The target is a bacterial glutathione S-transferase: MLLRIASRDEWARDREAGAIPLDPDGFVHCSDPGTVHLPANRVFPGRHDLVLLVIDPEGLPVLWEPGDGDETGPWFPHVYGPVPADAVVAVQEFTPDTDGVFRPPPVL

The starting antibody Fv, numbered sequentially along each chain, is: VH: QVQLVQSGAEVKKPGASVKVSCKAFGYTFTDSGIHWVRQAPGQGLEWVGWIFPKYGVTKYAQKFQGRVTMTRDTSISTAYMELSRLRSDDTAVYYCARSVIRGRYNFMLVWGQGTMVTVSS VL: DIQMTQSPSSVSASVGDRVTIACRASQDIRKNLNWYQQRPGKAPQLLIYAADTLQSGVPSRFSGSGSGTDFTLTINSLQPEDFATYYCQQSVRIQTTFGGGTKLEIK

The two are predicted to dock like this:
């Protein structure tokens, strides 16, 4: 399972379009459940409009690479192609704790 | 049996372009990426770039950015590498190689036989 | 960019010898290190991936070890067909780097 952080509005548009498009750097950024809070806190601090898109990676071109600018940190699954909307098997709320910090979600 | 078969040798003048083909056999072409790697005479291996055939997504080595284009035709299971504004130091054997991922590790499993490109006046 | 340094650049050995080839990465690459063999006039062939995992069909006299920055390819009991150039390759990202190669010559 891969997790994609998206706003509700972004997911609504991508679902309507049929796919999650590549990010500007040439792949779709995803995470695993143990690390998804790291990009959430780095990129989307304090946001309350986020969801986790739960993605079935079967048939997707996934490479595990270090995060941007963090060669010594955890590695993340990068999808080198659009993610079909039907590969999203679940959508979960993802909000920070009362201290404004995202923590690892209980994902099933 | 998995195999990559490349187009024949090319002789070009400086300033010209070359397009090398790499036809895949024995696996689903759209399921794996293709690397391009070159080797100048008597020298080591140099990565040129990569394409994922299903979507046409590419990455190029910085030194070739703006001069290399990688494409594919999925209907005939063939990848292409085109290098423009050729210089004499582009003389090399150009290989295609099938990219494979096992677990979290990637590597170049099956290589084509290579295509010699000679750039001379 | 991650630089890969191989040593020695060449080695001469006899059939039956044990040979080791070193590869050093300019930064921690964990186990994202592959080894390839290139016989004269032929394309490279994968020997080892993930630092120490032998590719199917590769003779058990080949082994790899290491993690982080320092890696070793070992050939136990060198055979005549092992005359070749050996390359290491880091595969941390899709963009990759090869070592300069080690030419193994049979004495």
């Amino acid at each position: 399972m891969l997790l994609r952080i998206a706003s509700r509005d972004e997911w609504a548009r991508d679902r309507e379009a049929g796919a999650i498009p590549l990010d500007p750097d040439g792949f779709v950024h995803c995470s695993d459940p143990g690390t998804v809070h790291l990009p959430a806190n780095r990129v989307f601090p304090g946001r309350h409009d986020l969801v986790l898109l739960v993605i079935d990676p079967e048939g997707l071109p996934v490479l595990w690479e270090p995060g941007d600018g963090d060669e010594t940190g955890p590695w993340f699954p990068h999808v080198y192609g659009p993610v079909p909307a039907d590969a999203v098997v679940a959508v979960q709320e993802f909000t920070p704790d009362t201290d404004g910090v995202f923590r690892p979600p209980p994902v099933l | 049996q998995v195999q990559l078969v490349q187009s024949g040798a090319e002789v070009k003048k400086p300033g010209a372009s070359v397009k090398v083909s790499c036809k895949a056999f024995g696996y689903t072409f759209t399921d794996s990426g293709i690397h391009w790697v070159r080797q100048a005479p008597g020298q080591g291996l140099e990565w040129v770039g990569w394409i994922f055939p299903k979507y046409g997504v590419t990455k190029y080595a910085q030194k070739f950015q703006g001069r290399v284009t990688m494409t594919r035709d999925t209907s005939i299971s063939t990848a292409y590498m085109e290098l423009s504004r050729l210089r004499s130091d582009d003389t090399a054997v150009y290989y295609c190689a099938r990219s494979v991922i096992r677990g979290r590790y990637n590597f170049m499993l099956v290589w084509g036989q290579g295509t010699m490109v000679t750039v001379s006046s | 960019d991650i630089q890969m340094t191989q040593s020695p650049s060449s080695v001469s050995a006899s059939v039956g010898d044990r040979v080791t080839i070193a590869c050093r990465a300019s930064q921690d690459i964990r186990k994202n290190l592959n080894w390839y063999q290139q016989r004269p006039g032929k394309a490279p062939q994968l020997l080892i991936y993930a630092a120490d995992t032998l590719q199917s069909g590769v003779p058990s006299r080949f082994s790899g070890s290491g993690s982080g920055t320092d890696f070793t390819l070992t050939i136990n009991s060198l055979q005549p067909e092992d005359f070749a150039t050996y390359y290491c390759q880091q595969s941390v990202r899709i963009q990759t780097t090869f070592g300069g190669g080690t030419k193994l010559e049979i004495k």

All structures and outcomes here are computed predictions, and none has been checked by experiment.

## Heavy-chain 59, light-chain 32 and 33

Heavy-chain Lys59 hydrogen-bonds to the target's Asp25 backbone and rests against its Tyr80. Light-chain Asn32 meets target Trp75, while light-chain Leu33 has no steady partner. Which way, if any, do Lys59→Asn, Asn32→Ser and Leu33→Val move predicted binding?

Upward, and this mutant becomes the working design. Asn59 and Ser32 only graze Tyr80 and Trp75, and Val33 stays out of contact. Shorter side chains may ease crowding, but we cannot credit any one mutation.

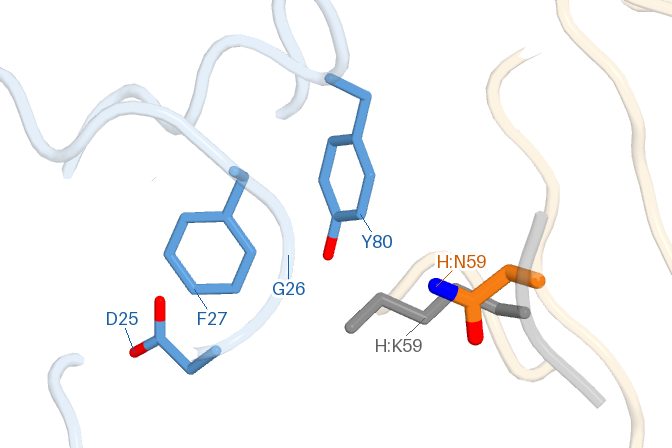
Heavy-chain Lys59→Asn, with the old side chain gray, the new one orange, and target residues including Asp25 and Tyr80 blue. Only one of the repeated predictions is pictured each time, with dashes for its possible hydrogen bonds; a bond that most other predictions lack is treated as absent in the text.

## Heavy-chain 52, light-chain 32

Heavy-chain Phe52 lies against target Pro61, and light-chain Ser32 brushes target Trp75. Is a mutant with Phe52→Lys and Ser32→Phe predicted to bind worse than the working design?

Yes, far worse. It cannot be placed on the target with confidence, so its contacts are unknown. A charge beside proline or a bulky ring beside tryptophan could be responsible.

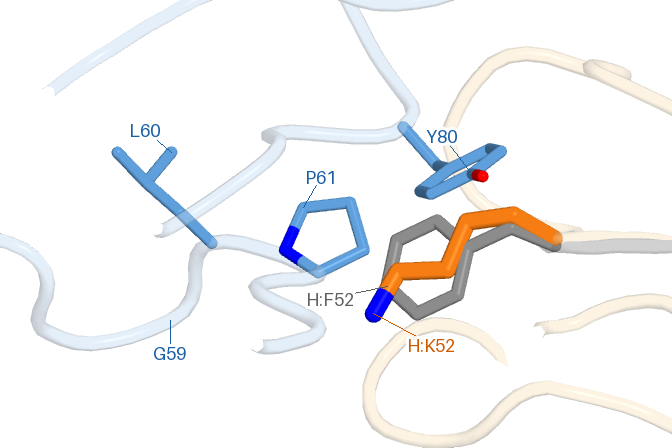
Heavy-chain Phe52→Lys, laid onto the earlier design's pose, near target Pro61 and Tyr80.

## Heavy-chain 57

Heavy-chain Val57 touches target Leu22 and Tyr80. Would adopting Val57→Thr improve our predicted binding?

No, it is a lateral change, and valine stays. Threonine still touches Tyr80 and hydrogen-bonds to its backbone, but gives up Leu22. The polar gain may simply offset the hydrophobic loss.

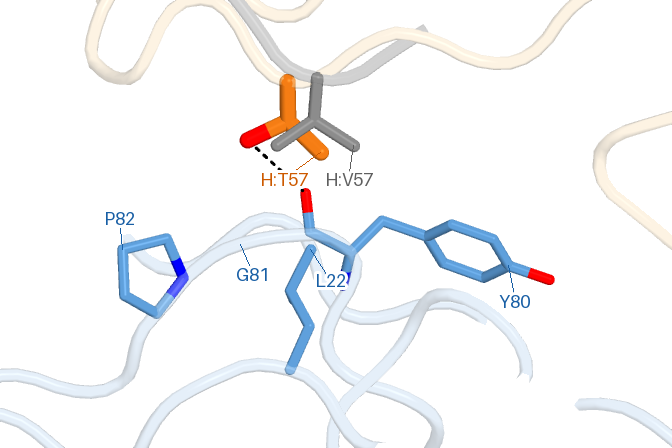
Heavy-chain Val57→Thr beside target Leu22 and Tyr80.

## Light-chain 92

Light-chain Val92, in CDR-L3, sits against target Pro66 and Trp75. In what direction, if any, does Val92→Ala shift modelled binding?

Sharply upward, and alanine joins the working design. It keeps Trp75 and releases Pro66. Elsewhere, heavy-chain Trp50 gains target Pro61, heavy-chain Tyr55 leaves target Pro61 and Gly81, and light-chain Arg93 leaves target Glu65. Removing valine's branches probably lets the whole Fv settle differently.

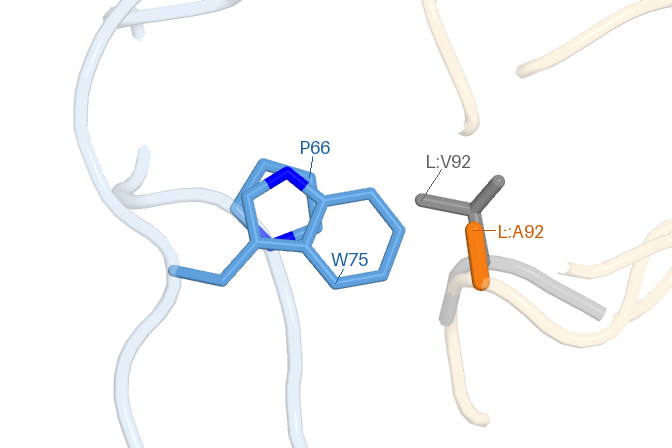
Light-chain Val92→Ala beside target Pro66 and Trp75.

## Heavy-chain 59

Heavy-chain Asn59 only skims target Tyr80. Is the Asn59→Lys mutant expected to bind worse than the working design?

Yes, it is worse. Lysine reaches target Gly26 and Tyr80, while target Pro61 passes from heavy-chain Trp50 to Tyr55. The long, charged side chain may disturb the fit, which suggests that asparagine contributed to the first gain.

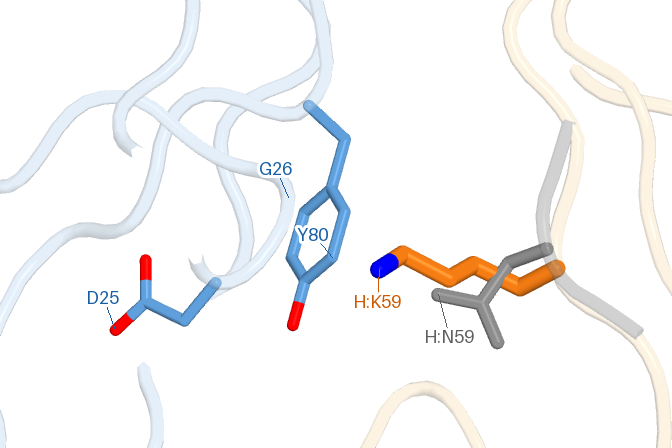
Heavy-chain Asn59→Lys near target Asp25, Gly26 and Tyr80.

## Methionine at light-chain 30

Light-chain Arg30 leans on target Trp75. Would switching to Arg30→Met improve computed binding?

No, it is a setback. Methionine also touches Trp75, so contact alone does not explain the loss. Arginine may offer the ring a cation–π attraction that a neutral side chain cannot.

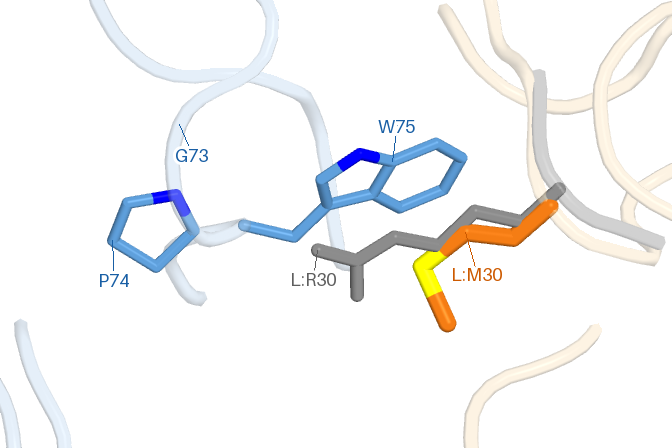
Light-chain Arg30→Met beside target Gly73, Pro74 and Trp75.

## Tryptophan at light-chain 30

With light-chain Arg30 still against target Trp75, where does Arg30→Trp take predicted binding?

Steeply downward. The new ring hardly meets Trp75. It lacks arginine's charge and is probably too rigid and bulky to lie where arginine does.

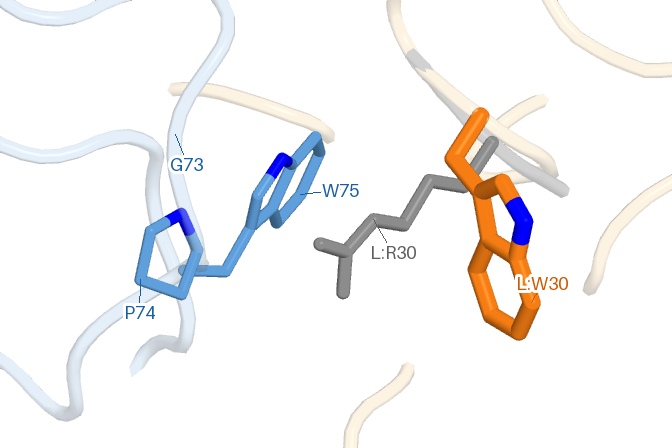
Light-chain Arg30→Trp beside target Gly73, Pro74 and Trp75.

## Heavy-chain 50, light-chain 28 and 32

Heavy-chain Trp50 spans target Pro61 and Tyr80. Light-chain Asp28 grazes target Glu71 and Trp75, and light-chain Ser32 now rests on Trp75. Do Trp50→Phe, Asp28→Thr and Ser32→Ala make a poorer predicted binder?

Yes, much poorer. Phe50 has no steady contact, while Thr28 meets target Thr72 and Ala32 keeps Trp75. Heavy-chain Tyr55 and Asn106 pick up target Pro61 and Leu63, respectively. Losing the broad indole is a plausible cause, though it is not tested alone.

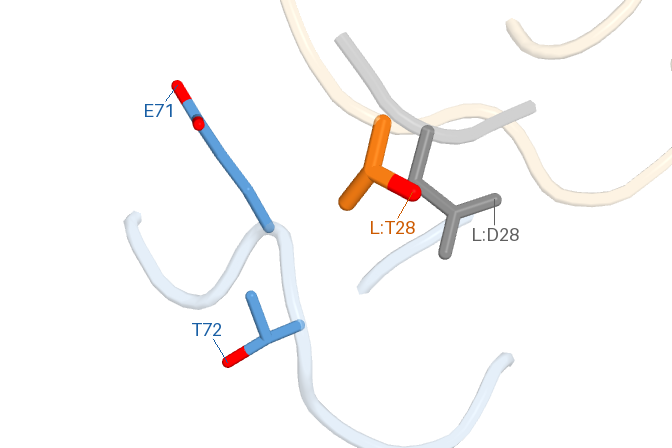
Light-chain Asp28→Thr near target Glu71 and Thr72.

## Heavy-chain 104

Heavy-chain Arg104, in CDR-H3, lies along target Trp64. Would trading the working design for the Arg104→Val mutant improve modelled binding?

No, it is a step back. Valine still touches Trp64, so the contacts leave the reason open. This tryptophan, too, may prefer a long, positively charged neighbor.

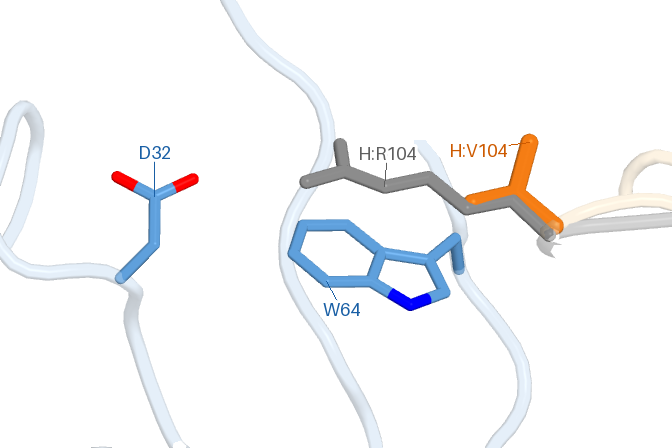
Heavy-chain Arg104→Val near target Asp32 and Trp64.

## Heavy-chain 52, light-chain 27

Heavy-chain Phe52 covers target Pro61, and light-chain Gln27 touches target Glu71. Which way, if any, do Phe52→Pro and Gln27→Ile push predicted binding?

Far downward. Ile27 keeps Glu71, but Pro52 only brushes target Pro61 and Tyr80. In the heavy chain, Pro53 takes up Pro61, Trp50 loses it, and Tyr55 loses target Pro82. Proline probably reshapes CDR-H2 as well as removing an aromatic face.

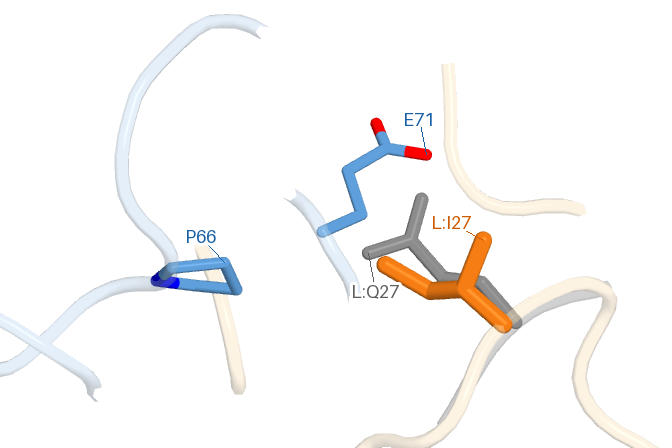
Light-chain Gln27→Ile near target Pro66 and Glu71.

## Heavy-chain 52, 59 and 103

In the heavy chain, Phe52 meets target Pro61, Asn59 skims target Tyr80, and Gly103 has no steady partner. Is predicted binding worse with Phe52→Tyr, Asn59→Lys and Gly103→Ser?

Yes, by a wide margin. Tyr52 keeps Pro61, Lys59 meets Tyr80 and hydrogen-bonds to the target's Asp25 backbone, and Ser103 remains unengaged. Heavy-chain Tyr55 gains target Pro61 and Gly81 as heavy-chain Trp50 loses Pro61. Lysine is already unfavorable alone, and the other mutations may add to the cost.

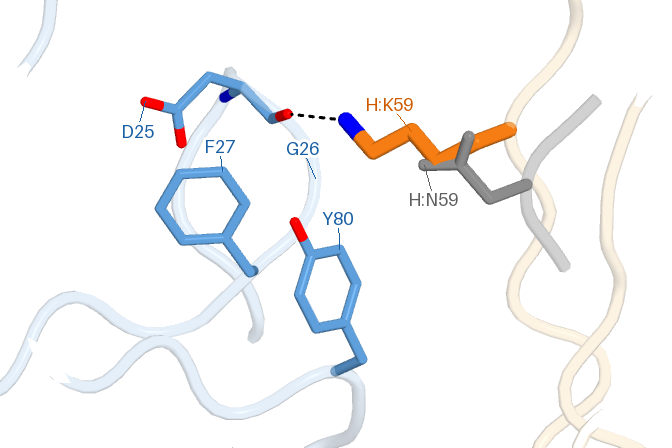
Heavy-chain Asn59→Lys with target Asp25, Gly26, Phe27 and Tyr80.

## Light-chain 30, 93 and 94

In the light chain, Arg30 touches target Trp75, and Arg93 lies against target Pro66, hydrogen-bonding to its backbone. Neighboring Ile94 meets target Leu63 and Tyr80, and its backbone bonds to target Glu65. Would Arg30→Lys, Arg93→Gly and Ile94→Val improve expected binding?

No, they are a large setback. Lys30 and Val94 keep their partners, but Gly93 merely grazes Leu63 and Glu65. Heavy-chain Trp50 and Tyr55 shift contacts as in the previous mutant. Losing arginine's hold on Pro66 may matter, as may glycine's flexibility.

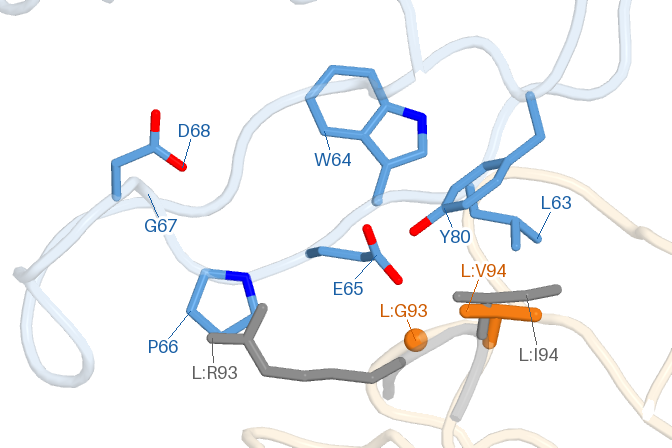
Light-chain Arg93→Gly and Ile94→Val near target Leu63, Glu65, Pro66 and Tyr80.

## Heavy-chain 55, light-chain 92 and 93

Heavy-chain Tyr55 touches target Pro82, while light-chain Ala92 and Arg93 hold target Trp75 and Pro66, respectively. Where do Tyr55→Phe, Ala92→Thr and Arg93→Trp send computed binding?

A long way down. Phe55 reaches target Leu60, Pro82 and Pro84. Thr92 keeps Trp75, though light-chain Ser32 loses it, and Trp93 meets target Glu65 and Pro66 without arginine's hydrogen bond. Added bulk in CDR-L3 is a reasonable suspect, but this mutant cannot separate the effects.

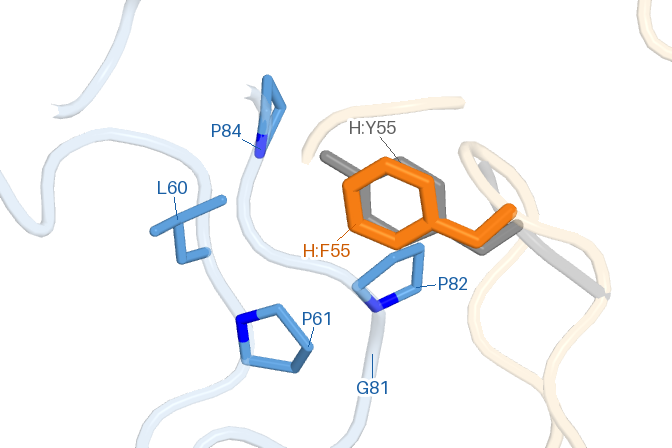
Heavy-chain Tyr55→Phe near target Leu60, Pro82 and Pro84.

## Light-chain 30 and 92

Light-chain Arg30 and Ala92 both touch target Trp75. Is the mutant with Arg30→Lys and Ala92→Pro a weaker predicted binder than the working design?

Yes, far weaker. Both positions keep Trp75, Lys30 hydrogen-bonds to the target's Gly73 backbone, and Pro92 adds target Pro66. Light-chain Gln27 bonds to target Glu71 and heavy-chain Ile101 gains target Leu63, but heavy-chain Trp50 loses target Pro61. Despite the added contacts, proline may undo the fit that alanine allows.

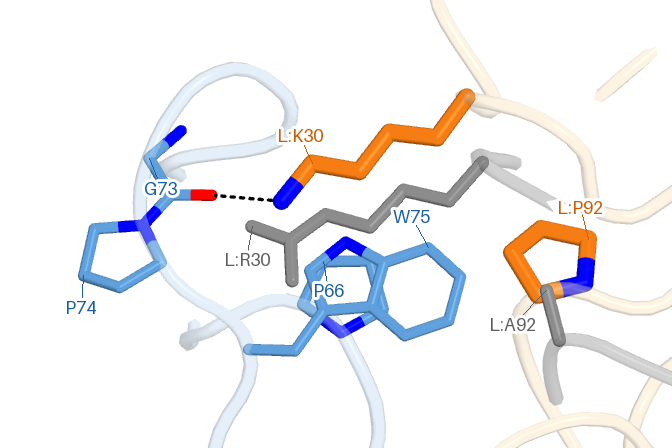
Light-chain Arg30→Lys and Ala92→Pro near target Pro66, Gly73 and Trp75.

## Heavy-chain 52 and light-chain 32 revisited

Heavy-chain Phe52 rests on target Pro61, and light-chain Ser32 on target Trp75. Would taking Phe52→Leu and Ser32→Gly improve predicted binding?

No, it falls greatly. Leu52 keeps Pro61, but Gly32 loses steady contact. In the heavy chain, Trp50 leaves Pro61, while Tyr55 and Ile101 gain target Gly81 and Leu63, respectively. Thinner coverage of either Pro61 or Trp75 could explain the drop.

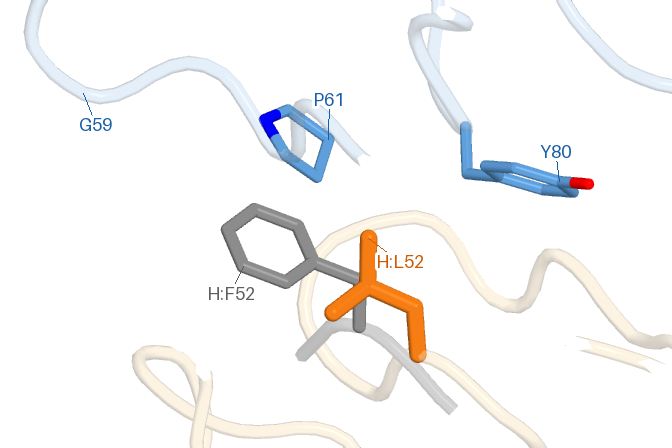
Heavy-chain Phe52→Leu near target Gly59, Pro61 and Tyr80.

## Heavy-chain 55, light-chain 94

Heavy-chain Tyr55 meets target Pro82. Light-chain Ile94 touches target Leu63 and Tyr80, with its backbone bonded to target Glu65. In what direction, if any, do Tyr55→Phe and Ile94→Leu move modelled binding?

Upward, and both enter the working design. Phe55 lies across target Leu60, Pro61 and Pro82, while Leu94 keeps isoleucine's contacts. That nonpolar patch plausibly prefers a ring without a hydroxyl, although leucine's shape may also help.

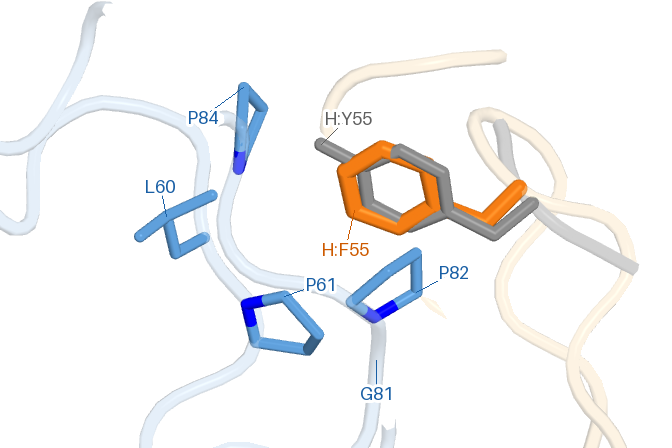
Heavy-chain Tyr55→Phe beside target Leu60, Pro61 and Pro82.

## Light-chain 92, 93 and 94

Light-chain Ala92 touches target Trp75, light-chain Arg93 holds target Glu65 and Pro66, and light-chain Leu94 meets target Leu63, Glu65 and Tyr80. Do Ala92→Val, Arg93→His and Leu94→Ile worsen predicted binding?

Yes, greatly. Val92 adds Pro66, His93 keeps both partners but lacks the bond to Pro66's backbone, and Ile94 matches leucine's contacts. Light-chain Gln27 also leaves target Glu71. The result fits the earlier preference for alanine, though the missing bond may share the blame.

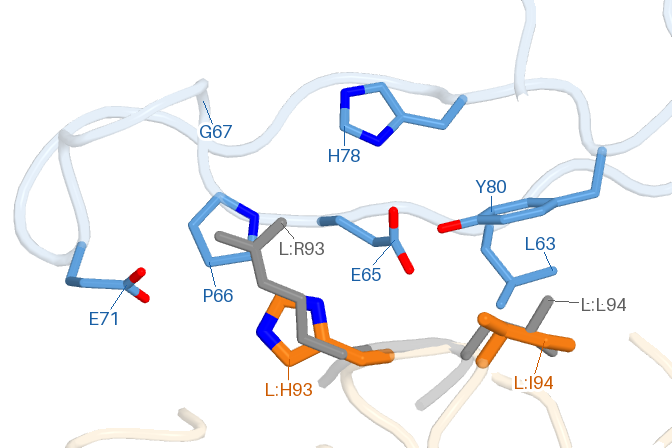
Light-chain Arg93→His and Leu94→Ile near target Leu63, Glu65, Pro66 and Tyr80.

## What this target wants

The best design carries heavy-chain Tyr55→Phe and Lys59→Asn with light-chain Asn32→Ser, Leu33→Val, Val92→Ala and Ile94→Leu. It is predicted to bind far better than the start, through a confidently modelled interface.

Its sequence is: VH: QVQLVQSGAEVKKPGASVKVSCKAFGYTFTDSGIHWVRQAPGQGLEWVGWIFPKFGVTNYAQKFQGRVTMTRDTSISTAYMELSRLRSDDTAVYYCARSVIRGRYNFMLVWGQGTMVTVSS VL: DIQMTQSPSSVSASVGDRVTIACRASQDIRKSVNWYQQRPGKAPQLLIYAADTLQSGVPSRFSGSGSGTDFTLTINSLQPEDFATYYCQQSARLQTTFGGGTKLEIK

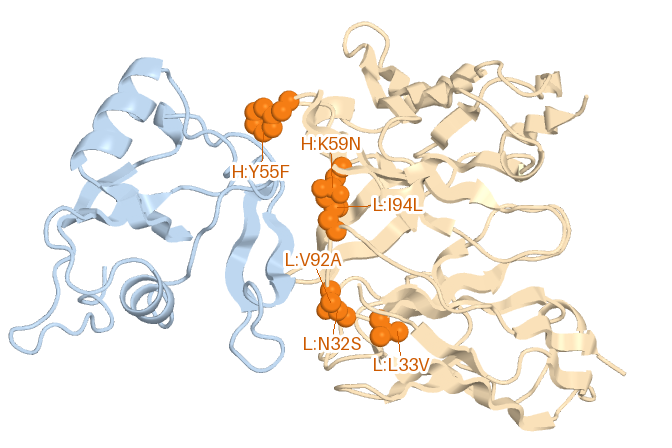
The final complex, with the target pale blue, the binder pale orange, and side chains that differ from the start as orange spheres.

On the heavy chain, the predictions favor aromatic Trp50, Phe52 and Phe55 over the target's largely nonpolar Leu60, Pro61, Tyr80 and Pro82. They prefer asparagine to lysine at 59, and accept valine or threonine at 57. Beside target Trp64 and Trp75, they favor arginine at heavy-chain 104 and light-chain 30, respectively.

Elsewhere on the light chain, they favor small Ser32 and Ala92 against target Trp75, Arg93 bonded to the target's Pro66 backbone, and hydrophobic Leu94 against target Leu63 and Tyr80, with its backbone bonded to target Glu65. Of these, only Ala92 is tested alone.

The predictions argue against replacing the interface arginines with neutral residues or enlarging light-chain 92. From combined mutants only, they also argue against altering heavy-chain Trp50 or Phe52. An extra contact or hydrogen bond does not by itself mean better predicted binding.